Nanobody recognition of the bacterial protein YffB

The target is YffB, a small protein from Pseudomonadota. Its binding site lies mostly near the C-terminus, where a β-strand and a helix offer backbone hydrogen-bonding groups, hydrophobic surface and acidic side chains. All structures and binding outcomes here are computer predictions, not measurements.

Target sequence: MIKLVGLKNCDTCRKAKKWLEAEGFTYAFHDVRGDGLSAEDVSGWAAKLGWEALLNHRGTTWRGLSEEQKADVDEAKAIALIVESPALMKRPVFVSGNEVILGFKQDQMDALHALK

Starting nanobody: QVQLQESGGGLVEAGGSLRLSCLGSGLLSSFPFMGWFRQAPGKEREFVASIFSADGRTNYADSVKGRFTISRDNAKNTVYLQMSSLKPEDTAVYYCAGFEGTGSAVWGQGTQVTVSS

The two are predicted to dock like this:
């Protein structure tokens, strides 16, 4: 069972869902905007991936933050920002057992097959 | 950063055996999991076998189960693929991969395995 974490209206997340189905993976979709994100989950993913890799600086959500919110970001602050505004987390994220995979390029597809 | 180099490929008759080796320039145990993949001419690269650093768990593609064994020797910093009962369909370039927590991979350059009938 793979947990696919992302946004319902994200093109890459839709491609990931179709690929998982075509390759015969069992998965559940977690829509971060509808279902939210727990601090426990985000903290665990940040510990495995690095908080810098997880934080999305490329979007209107980041650009809309105050200068104080953007200043001196460390792991704890990144987690808090992502929990408050889930669009600040890069997507898709795949969770399989203890492994957390970020992104949907060929390397991640190969990693998912190796985890199956 | 770790670099990977495969060796042990060659020409072998159907029914024969080969052992592939994957040597790292740095600790292979630093990858949460590693795998062997293969690519035949005109086909997509496909998963063959994987091994996990934490517990030594292994996975295999259905096409190789019972014939191939992935293993690790930490003292030699090497991951192996023991291939037995080889078939012409196993002919491919075999690649070793180390997977990082972000899902990014480090790939070797590949070693050719050719199985003649």
């Amino acid at each position: 069972m793979i947990k696919l974490v992302g946004l319902k209206n994200c093109d890459t997340c839709r491609k990931a869902k179709k690929w998982l189905e075509a390759e015969g993976f069992t998965y559940a979709f977690h829509d971060v905007r509808g279902d939210g994100l727990s601090a426990e989950d985000v903290s665990g993913w940040a510990a495995k991936l690095g908080w810098e890799a997880l934080l999305n600086h490329r979007g209107t959500t980041w650009r809309g933050l105050s200068e104080e919110q953007k200043a001196d970001v460390d792991e704890a602050k990144a987690i808090a920002l992502i929990v408050e505004s889930p669009a600040l987390m890069k997507r898709p994220v795949f969770v399989s057992g203890n492994e957390v995979i970020l992104g949907f390029k060929q390397d991640q597809m190969d990693a998912l097959h190796a985890l199956k | 950063q770790v670099q990977l180099q495969e060796s042990g490929g060659g020409l072998v008759e159907a029914g024969g055996s080969l052992r592939l080796s994957c040597l790292g320039s740095g600790l292979l145990s630093s990858f949460p999991f590693m795998g062997w993949f293969r690519q035949a001419p005109g086909k997509e690269r496909e998963f063959v076998a994987s091994i996990f650093s934490a517990d030594g768990r292994t996975n295999y593609a259905d096409s190789v189960k019972g014939r191939f064994t992935i293993s690790r020797d930490n003292a030699k910093n090497t991951v192996y693929l023991q291939m037995s009962s080889l078939k012409p369909e196993d002919t491919a370039v075999y690649y070793c991969a180390g997977f990082e927590g972000t899902g990014s991979a480090v790939w070797g350059q590949g070693t050719q395995v050719t199985v003649s009938s």

Numbering is sequential along each chain and follows no antibody scheme. Mutations are always in the binder and are made on the working design, the best so far.

Trial 1. T102W replaces a CDR3 threonine that rests on target Leu49 and forms a backbone hydrogen bond with target Leu102. Against the starting design, the predicted outcome is a wash, and Thr102 stays. Tryptophan keeps both interactions, suggesting that its extra bulk fits but adds little.

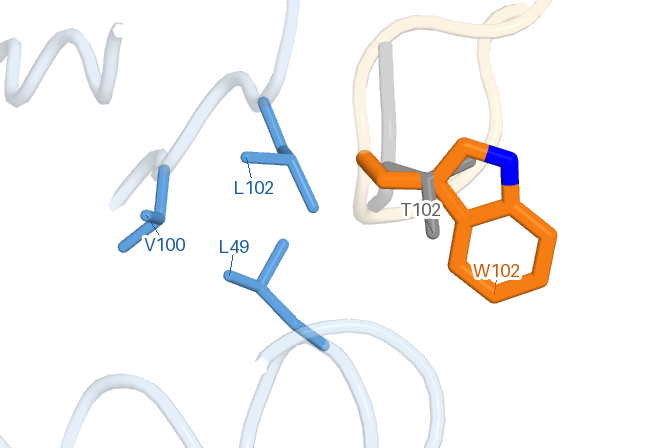
T102W beside target Leu49, Val100 and Leu102, with the old side chain gray, the new one orange and the target's residues blue. Only one of the repeated predictions is pictured each time, with dashes for its possible hydrogen bonds; the text follows the consensus of the predictions, so the two can differ.

Trial 2. F99K and G103Q alter CDR3, where Phe99 lies against target Asp110, Ala111 and Ala114, and Gly103 grazes target Ile101, Asp107, Gln108 and Ala111. Relative to the working design, predicted binding deteriorates sharply. No reliable pose emerges. Lysine may cover the alanines poorly, or glutamine may crowd the loop; the trial cannot separate the two.

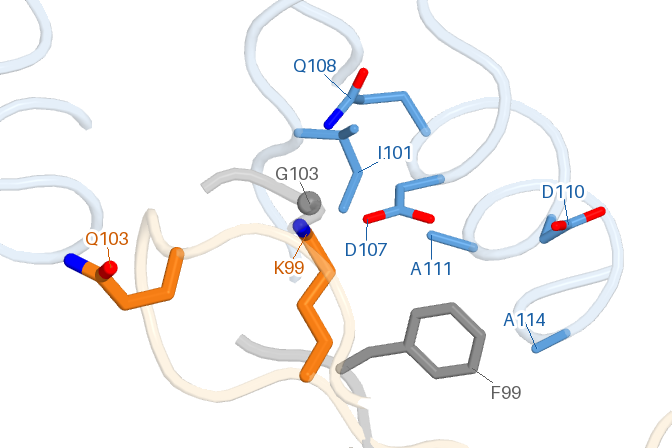
F99K and G103Q overlaid on the earlier pose, with target Ile101, Asp107, Gln108, Asp110, Ala111 and Ala114.

Trial 3. S50A and T102S trim two side chains. CDR2 Ser50 touches target Ala114 and hydrogen-bonds to its backbone, while Thr102 meets target Leu49 and Leu102. The variant is expected to bind more strongly and becomes the working design. Ala50 still touches Ala114 and Ser102 keeps the backbone bond, but the serine 50 hydrogen bond and the Leu49 contact disappear. The contacts do not explain the gain.

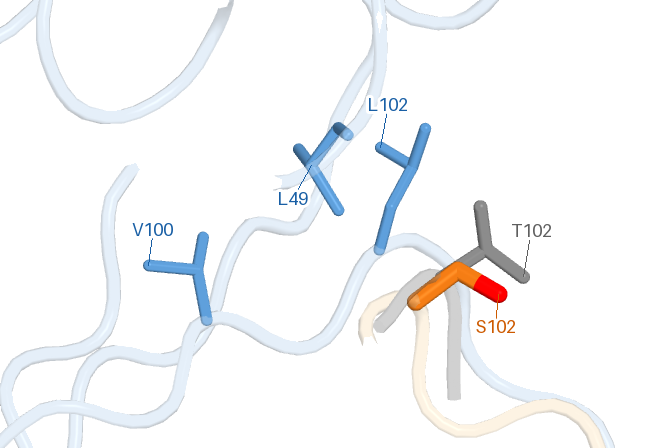
T102S with target Leu49, Val100 and Leu102.

Trial 4. G101P stiffens CDR3 at a glycine that brushes target Leu49, Val100 and Ile101. Predicted recognition is intact but no better, so Gly101 stays. Proline brushes the same residues and target Lys48, suggesting that this loop conformation tolerates a ring.

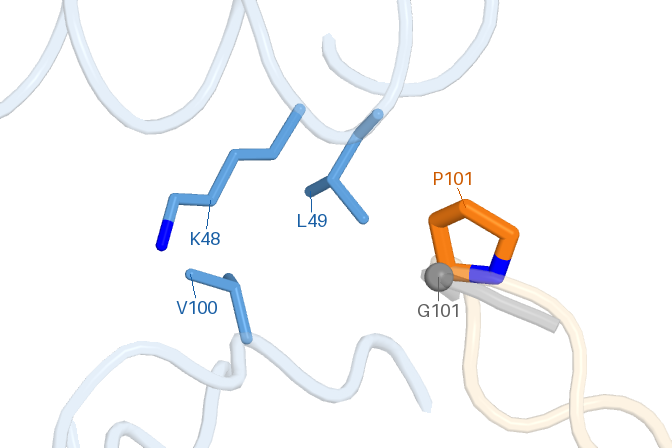
G101P with target Lys48, Leu49 and Val100.

Trial 5. F33I shrinks a CDR1 side chain spanning target Glu99, Ala111, Ala114 and Leu115. The computed outcome is a gain, and Ile33 enters the working design. Isoleucine keeps only the Leu115 contact, but binder Phe52 now reaches target Glu99. The backbone bond to target Leu102 passes from binder Ser102 to Gly101, and Ser102 rests against that leucine instead. The smaller residue may let the loops settle differently.

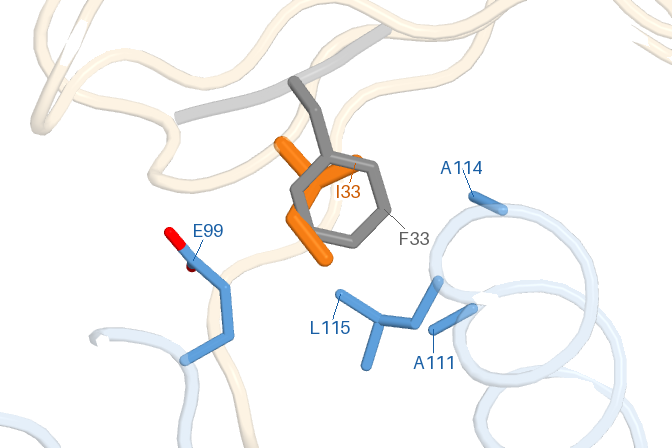
F33I with target Glu99, Ala111, Ala114 and Leu115.

Trial 6. G101H replaces the glycine now bonded to the backbone of target Leu102. Predicted binding falls far below that of the working design. Histidine leans on target Lys48, but the backbone bond is lost, as is binder Ser102's contact with Leu102. The loop arrangement that accompanies Ile33 may depend on glycine's small size or flexibility.

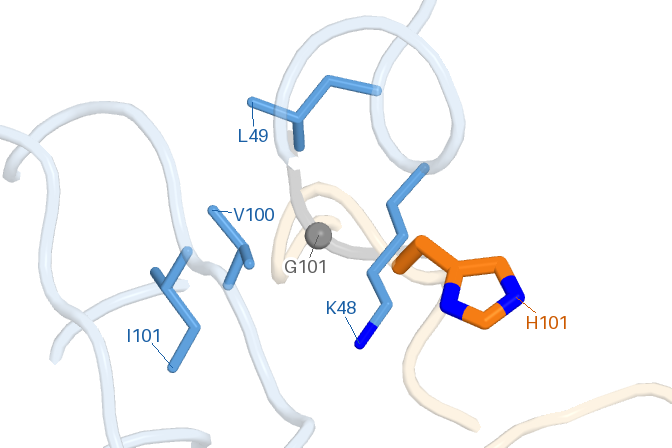
G101H with target Lys48, Leu49, Val100 and Ile101.

Trial 7. N59Q lengthens a CDR2 asparagine that hydrogen-bonds to the backbone of target Ala114 and Lys116. The variant is expected to bind much more weakly. It cannot be placed on the target with confidence. Since the amide group is unchanged, its reach probably matters: an added methylene could carry it past its partners.

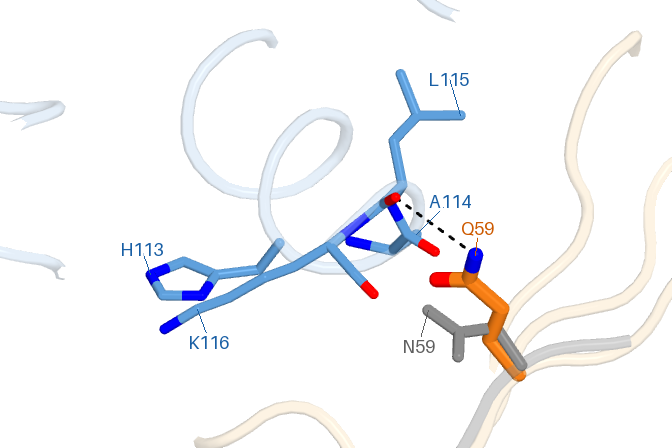
N59Q with target His113, Ala114, Leu115 and Lys116.

Trial 8. A50M, F52A and G101L come together. Ala50 touches target Ala114, Phe52 covers target Glu99 and Leu115, and Gly101 bonds to target Leu102. Modelled recognition is far poorer, with no dependable pose. Crowding at 50, lost aromatic surface at 52 and a disturbed loop at 101 are all possible causes.

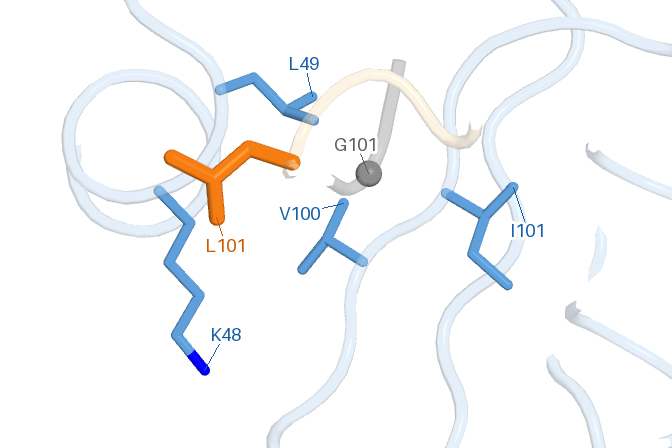
G101L with target Lys48, Leu49, Val100 and Ile101.

Trial 9. A50V enlarges the alanine facing target Ala114. The predicted outcome is a large loss. Again no convincing complex forms. Serine and alanine both fit here, so the gap is probably too narrow for a branched side chain.

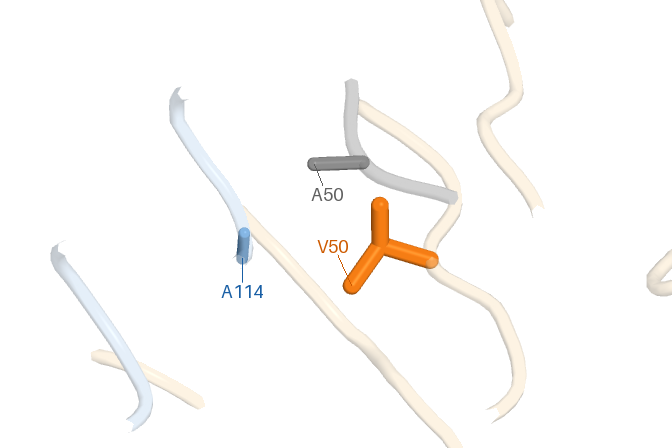
A50V with target Ala114.

Trial 10. I33N, N59G and G103H alter all three CDRs. Ile33 touches target Leu115, Asn59 bonds to the backbone of target Ala114 and Lys116, and the Gly103 backbone now bonds to target Gln108. Predicted binding deteriorates severely. The nanobody takes a different pose, with Asn33 skimming target Ala80, Gly59 target Glu40 and Ser43, and His103 target Lys77. Changing several anchors at once probably undoes the original fit.

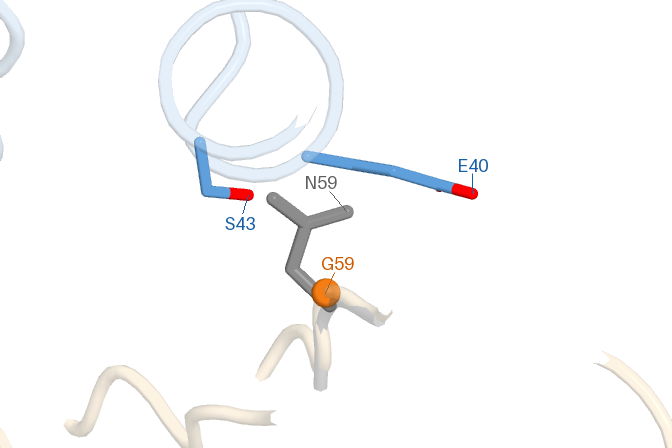
N59G with target Glu40 and Ser43, the old binder superimposed on the variant's pose.

Trial 11. E100W replaces a CDR3 glutamate that only grazes target Lys48 and Leu49. The variant is expected to bind on par with the working design, which keeps Glu100. Tryptophan makes no lasting contact, so this side chain probably lies outside the interface.

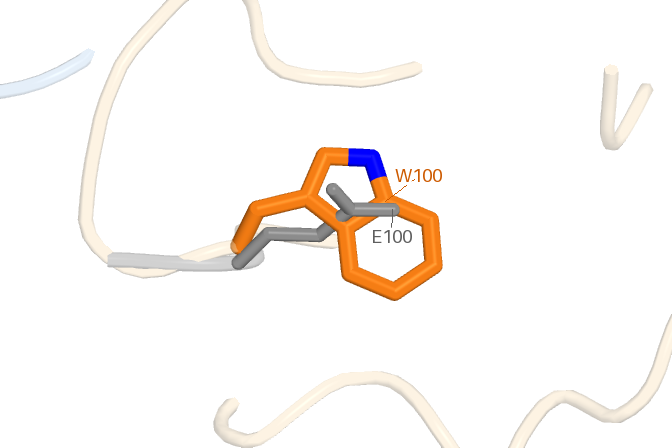
E100W, with no target residue near enough to be drawn.

Trial 12. E100L and G101H change that peripheral glutamate and the glycine bonded to target Leu102. Predicted recognition is much poorer. Leu100 finds no steady partner, while His101 meets target Lys48 and the same Leu102 interactions vanish as in trial 6. That trial suggests histidine is enough to explain the loss.

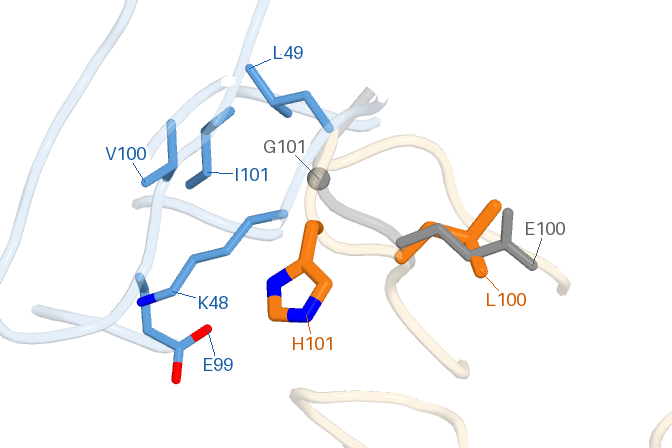
G101H and E100L with target Lys48, Leu49, Glu99, Val100 and Ile101.

Trial 13. P32R and G101D add charges in place of CDR1 Pro32, which skims target Glu99, and Gly101, which bonds to target Leu102. The computed outcome is a heavy loss. Arg32 forms a salt bridge with Glu99, but Asp101 makes only glancing contact, and the Leu102 backbone bond returns to binder Ser102. Binder Phe52 loses Glu99, and Gly103 loses target Gln108. The salt bridge apparently cannot offset the rearrangement.

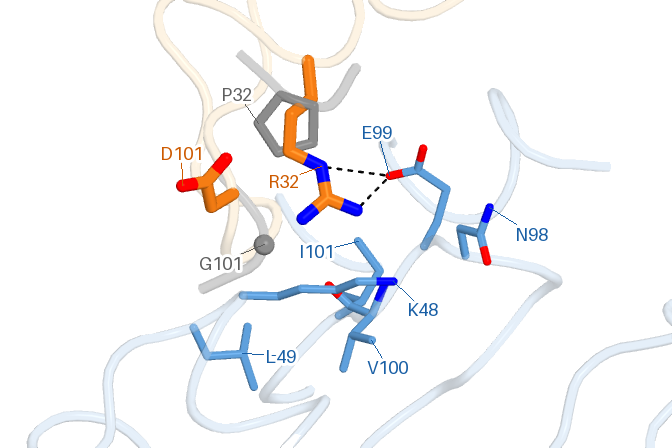
G101D and P32R with target Lys48, Leu49, Asn98, Glu99, Val100 and Ile101.

Trial 14. P32N, A50S and G101H replace the residues next to target Glu99, Ala114 and Leu102, respectively. Predicted binding drops steeply. Asn32 hydrogen-bonds to Glu99, Ser50 to the Ala114 backbone and binder Asn59 to the target Leu115 backbone, while Ser102 takes over the Leu102 bond. His101 merely brushes the target. Its loose fit may outweigh the added bonds, though no mutation is isolated.

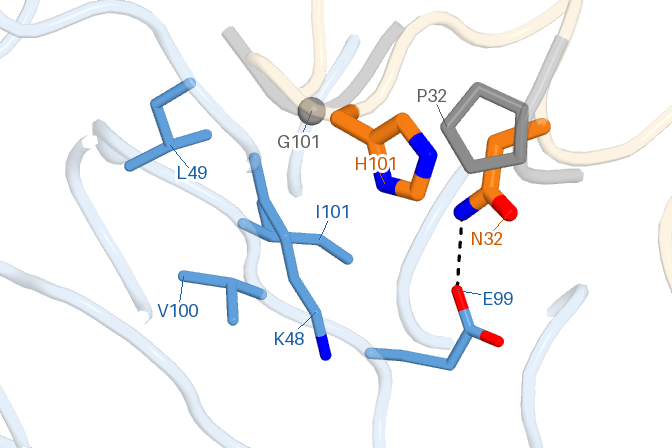
G101H and P32N with target Lys48, Leu49, Glu99, Val100 and Ile101.

Trial 15. I33F, M34V and G101H are combined. Ile33 touches target Leu115, CDR1 Met34 has no steady target contact, and Gly101 bonds to target Leu102. The variant is expected to bind more strongly and becomes the working design. Phe33 again spans target Glu99, Ala111, Ala114 and Leu115. His101 rests on target Lys48, hydrogen-bonds to Glu99 and pairs its backbone with target Val100, while binder Ser102 regains the Leu102 bond. Binder Ala50 loosens from Ala114 and Phe52 from Glu99, and Val34 stays off the target. Histidine fares badly in the Ile33 variants, so Phe33, Val34 or both probably help seat it.

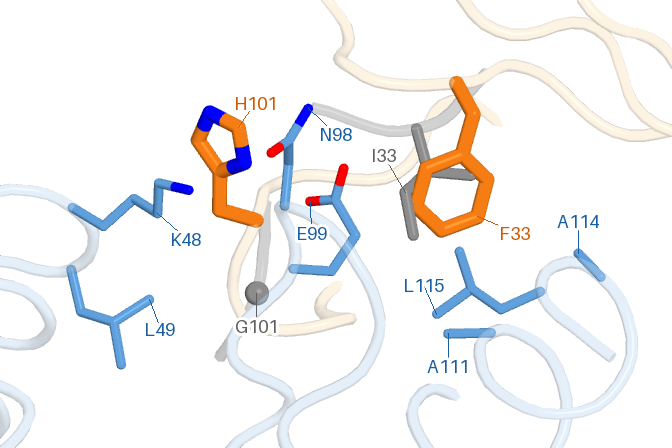
G101H and I33F with target Lys48, Leu49, Asn98, Glu99, Ala111, Ala114 and Leu115.

Trial 16. G103W adds bulk where glycine lightly touches target Ile101, Asp107, Gln108 and Ala111. Modelled recognition is far poorer. Tryptophan lies against target Glu99, Val100, Ile101 and Ala111, with hydrogen bonds to Val100 and Gln108. However, binder Phe33 loses target Glu99 and Leu115, and His101 loses target Lys48. The indole seems to win its contacts by displacing more useful ones.

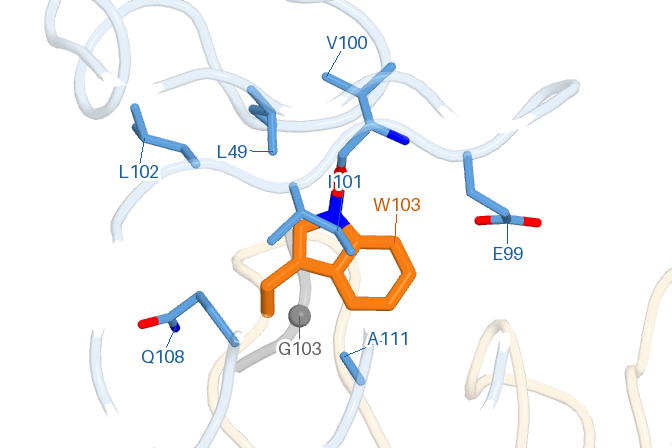
G103W with target Leu49, Glu99, Val100, Ile101, Leu102, Gln108 and Ala111.

Trial 17. P32N, H101R and S102T are tried together. Pro32 skims target Glu99, His101 engages target Lys48, Glu99 and Val100, and Ser102 bonds to target Leu102. The predicted outcome is a large loss. Asn32 hydrogen-bonds to Glu99, and Thr102 keeps the backbone bond and reaches target Leu49. Arg101 makes only faint contact, and binder Phe33 loses target Glu99 and Leu115. Losing histidine's interactions is a plausible cause, but it is not tested alone.

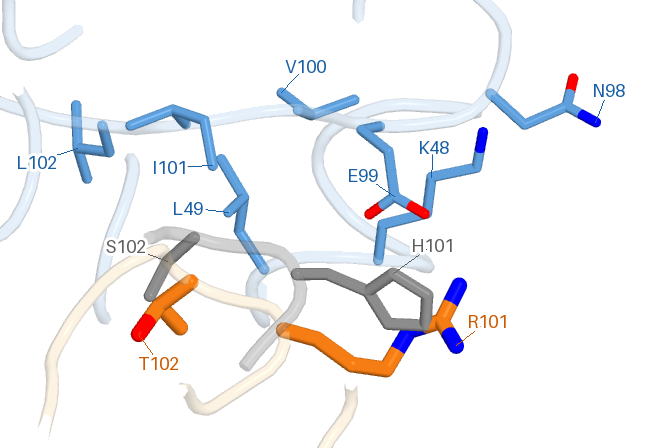
H101R and S102T with target Lys48, Leu49, Asn98, Glu99, Val100, Ile101 and Leu102.

Trial 18. A50R, F52P and G103L replace an alanine near target Ala114, a phenylalanine on target Leu115 and the glycine near target Ala111. Predicted binding deteriorates greatly, and no trustworthy pose is found. Bulk at 50 and 103 is costly in other trials, and proline may also distort CDR2.

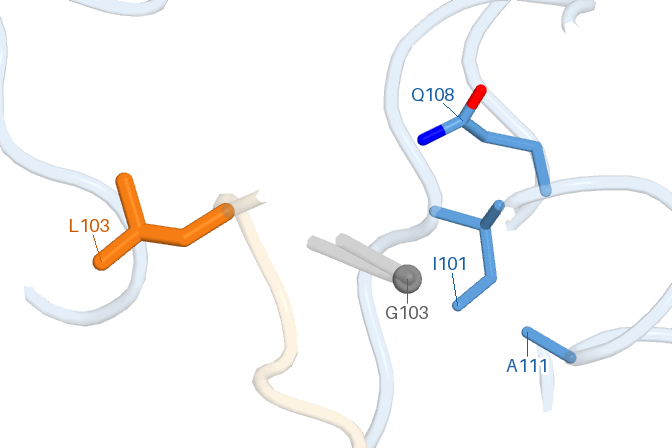
G103L overlaid on the earlier pose, with target Ile101, Gln108 and Ala111.

Trial 19. G103R puts a long, positive side chain where glycine skims target Ile101, Asp107, Gln108 and Ala111. The variant is expected to bind far more weakly than the working design. Arginine only grazes Gln108, and binder His101 and Ser102 lose their backbone bonds to target Val100 and Leu102. A side chain here probably pries the loop from the strand.

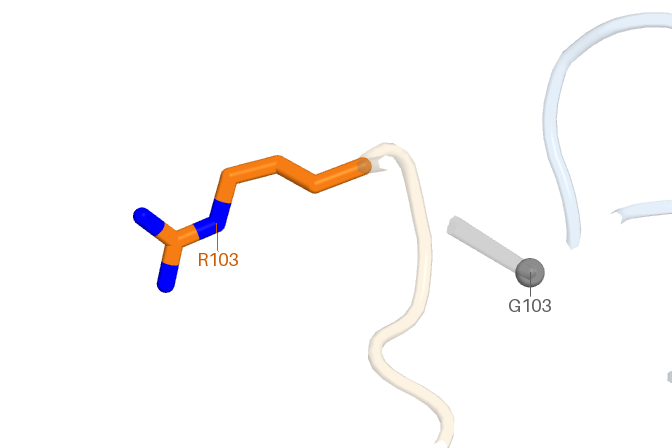
G103R with the old binder superimposed on the variant's pose and no target residue near enough to be drawn.

The best design overall is that of trial 15, which differs from the start by M34V, S50A, G101H and T102S. It is predicted to bind far better than the start, and its interface is modelled with confidence.

Final nanobody: QVQLQESGGGLVEAGGSLRLSCLGSGLLSSFPFVGWFRQAPGKEREFVAAIFSADGRTNYADSVKGRFTISRDNAKNTVYLQMSSLKPEDTAVYYCAGFEHSGSAVWGQGTQVTVSS

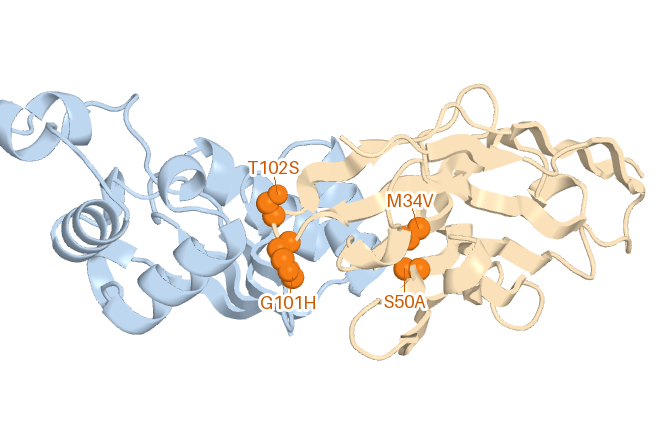
The final complex, with the target pale blue, the binder pale orange and side chains that differ from the start as orange spheres.

On this target, the predictions favor aromatic cover for the C-terminal helix. Binder Phe33, Phe47, Phe52 and Phe99 share the surface formed by target Ala111, His113, Ala114 and Leu115, although isoleucine also serves at 33 alongside Gly101. Asparagine at 59 has the reach to bond with the backbone at the helix end. Framework Phe37, Arg45 and Trp107, with CDR3 Ala105, engage target Asp107 and Asp110, including a salt bridge from Arg45 to Asp110; these binder positions remain untested.

Along the target's strand, the predictions favor backbone pairing with Val100 and Leu102. Binder position 102 supplies the Leu102 bond with serine, threonine or tryptophan, and position 100 appears tolerant. Position 101 depends on its surroundings, with glycine favored alongside Ile33 and histidine alongside Phe33 and Val34. The changes to avoid are branching or bulk at 50, a longer amide at 59, large side chains in place of Gly103, and new contacts that come at the expense of the aromatic cover or the strand pairing.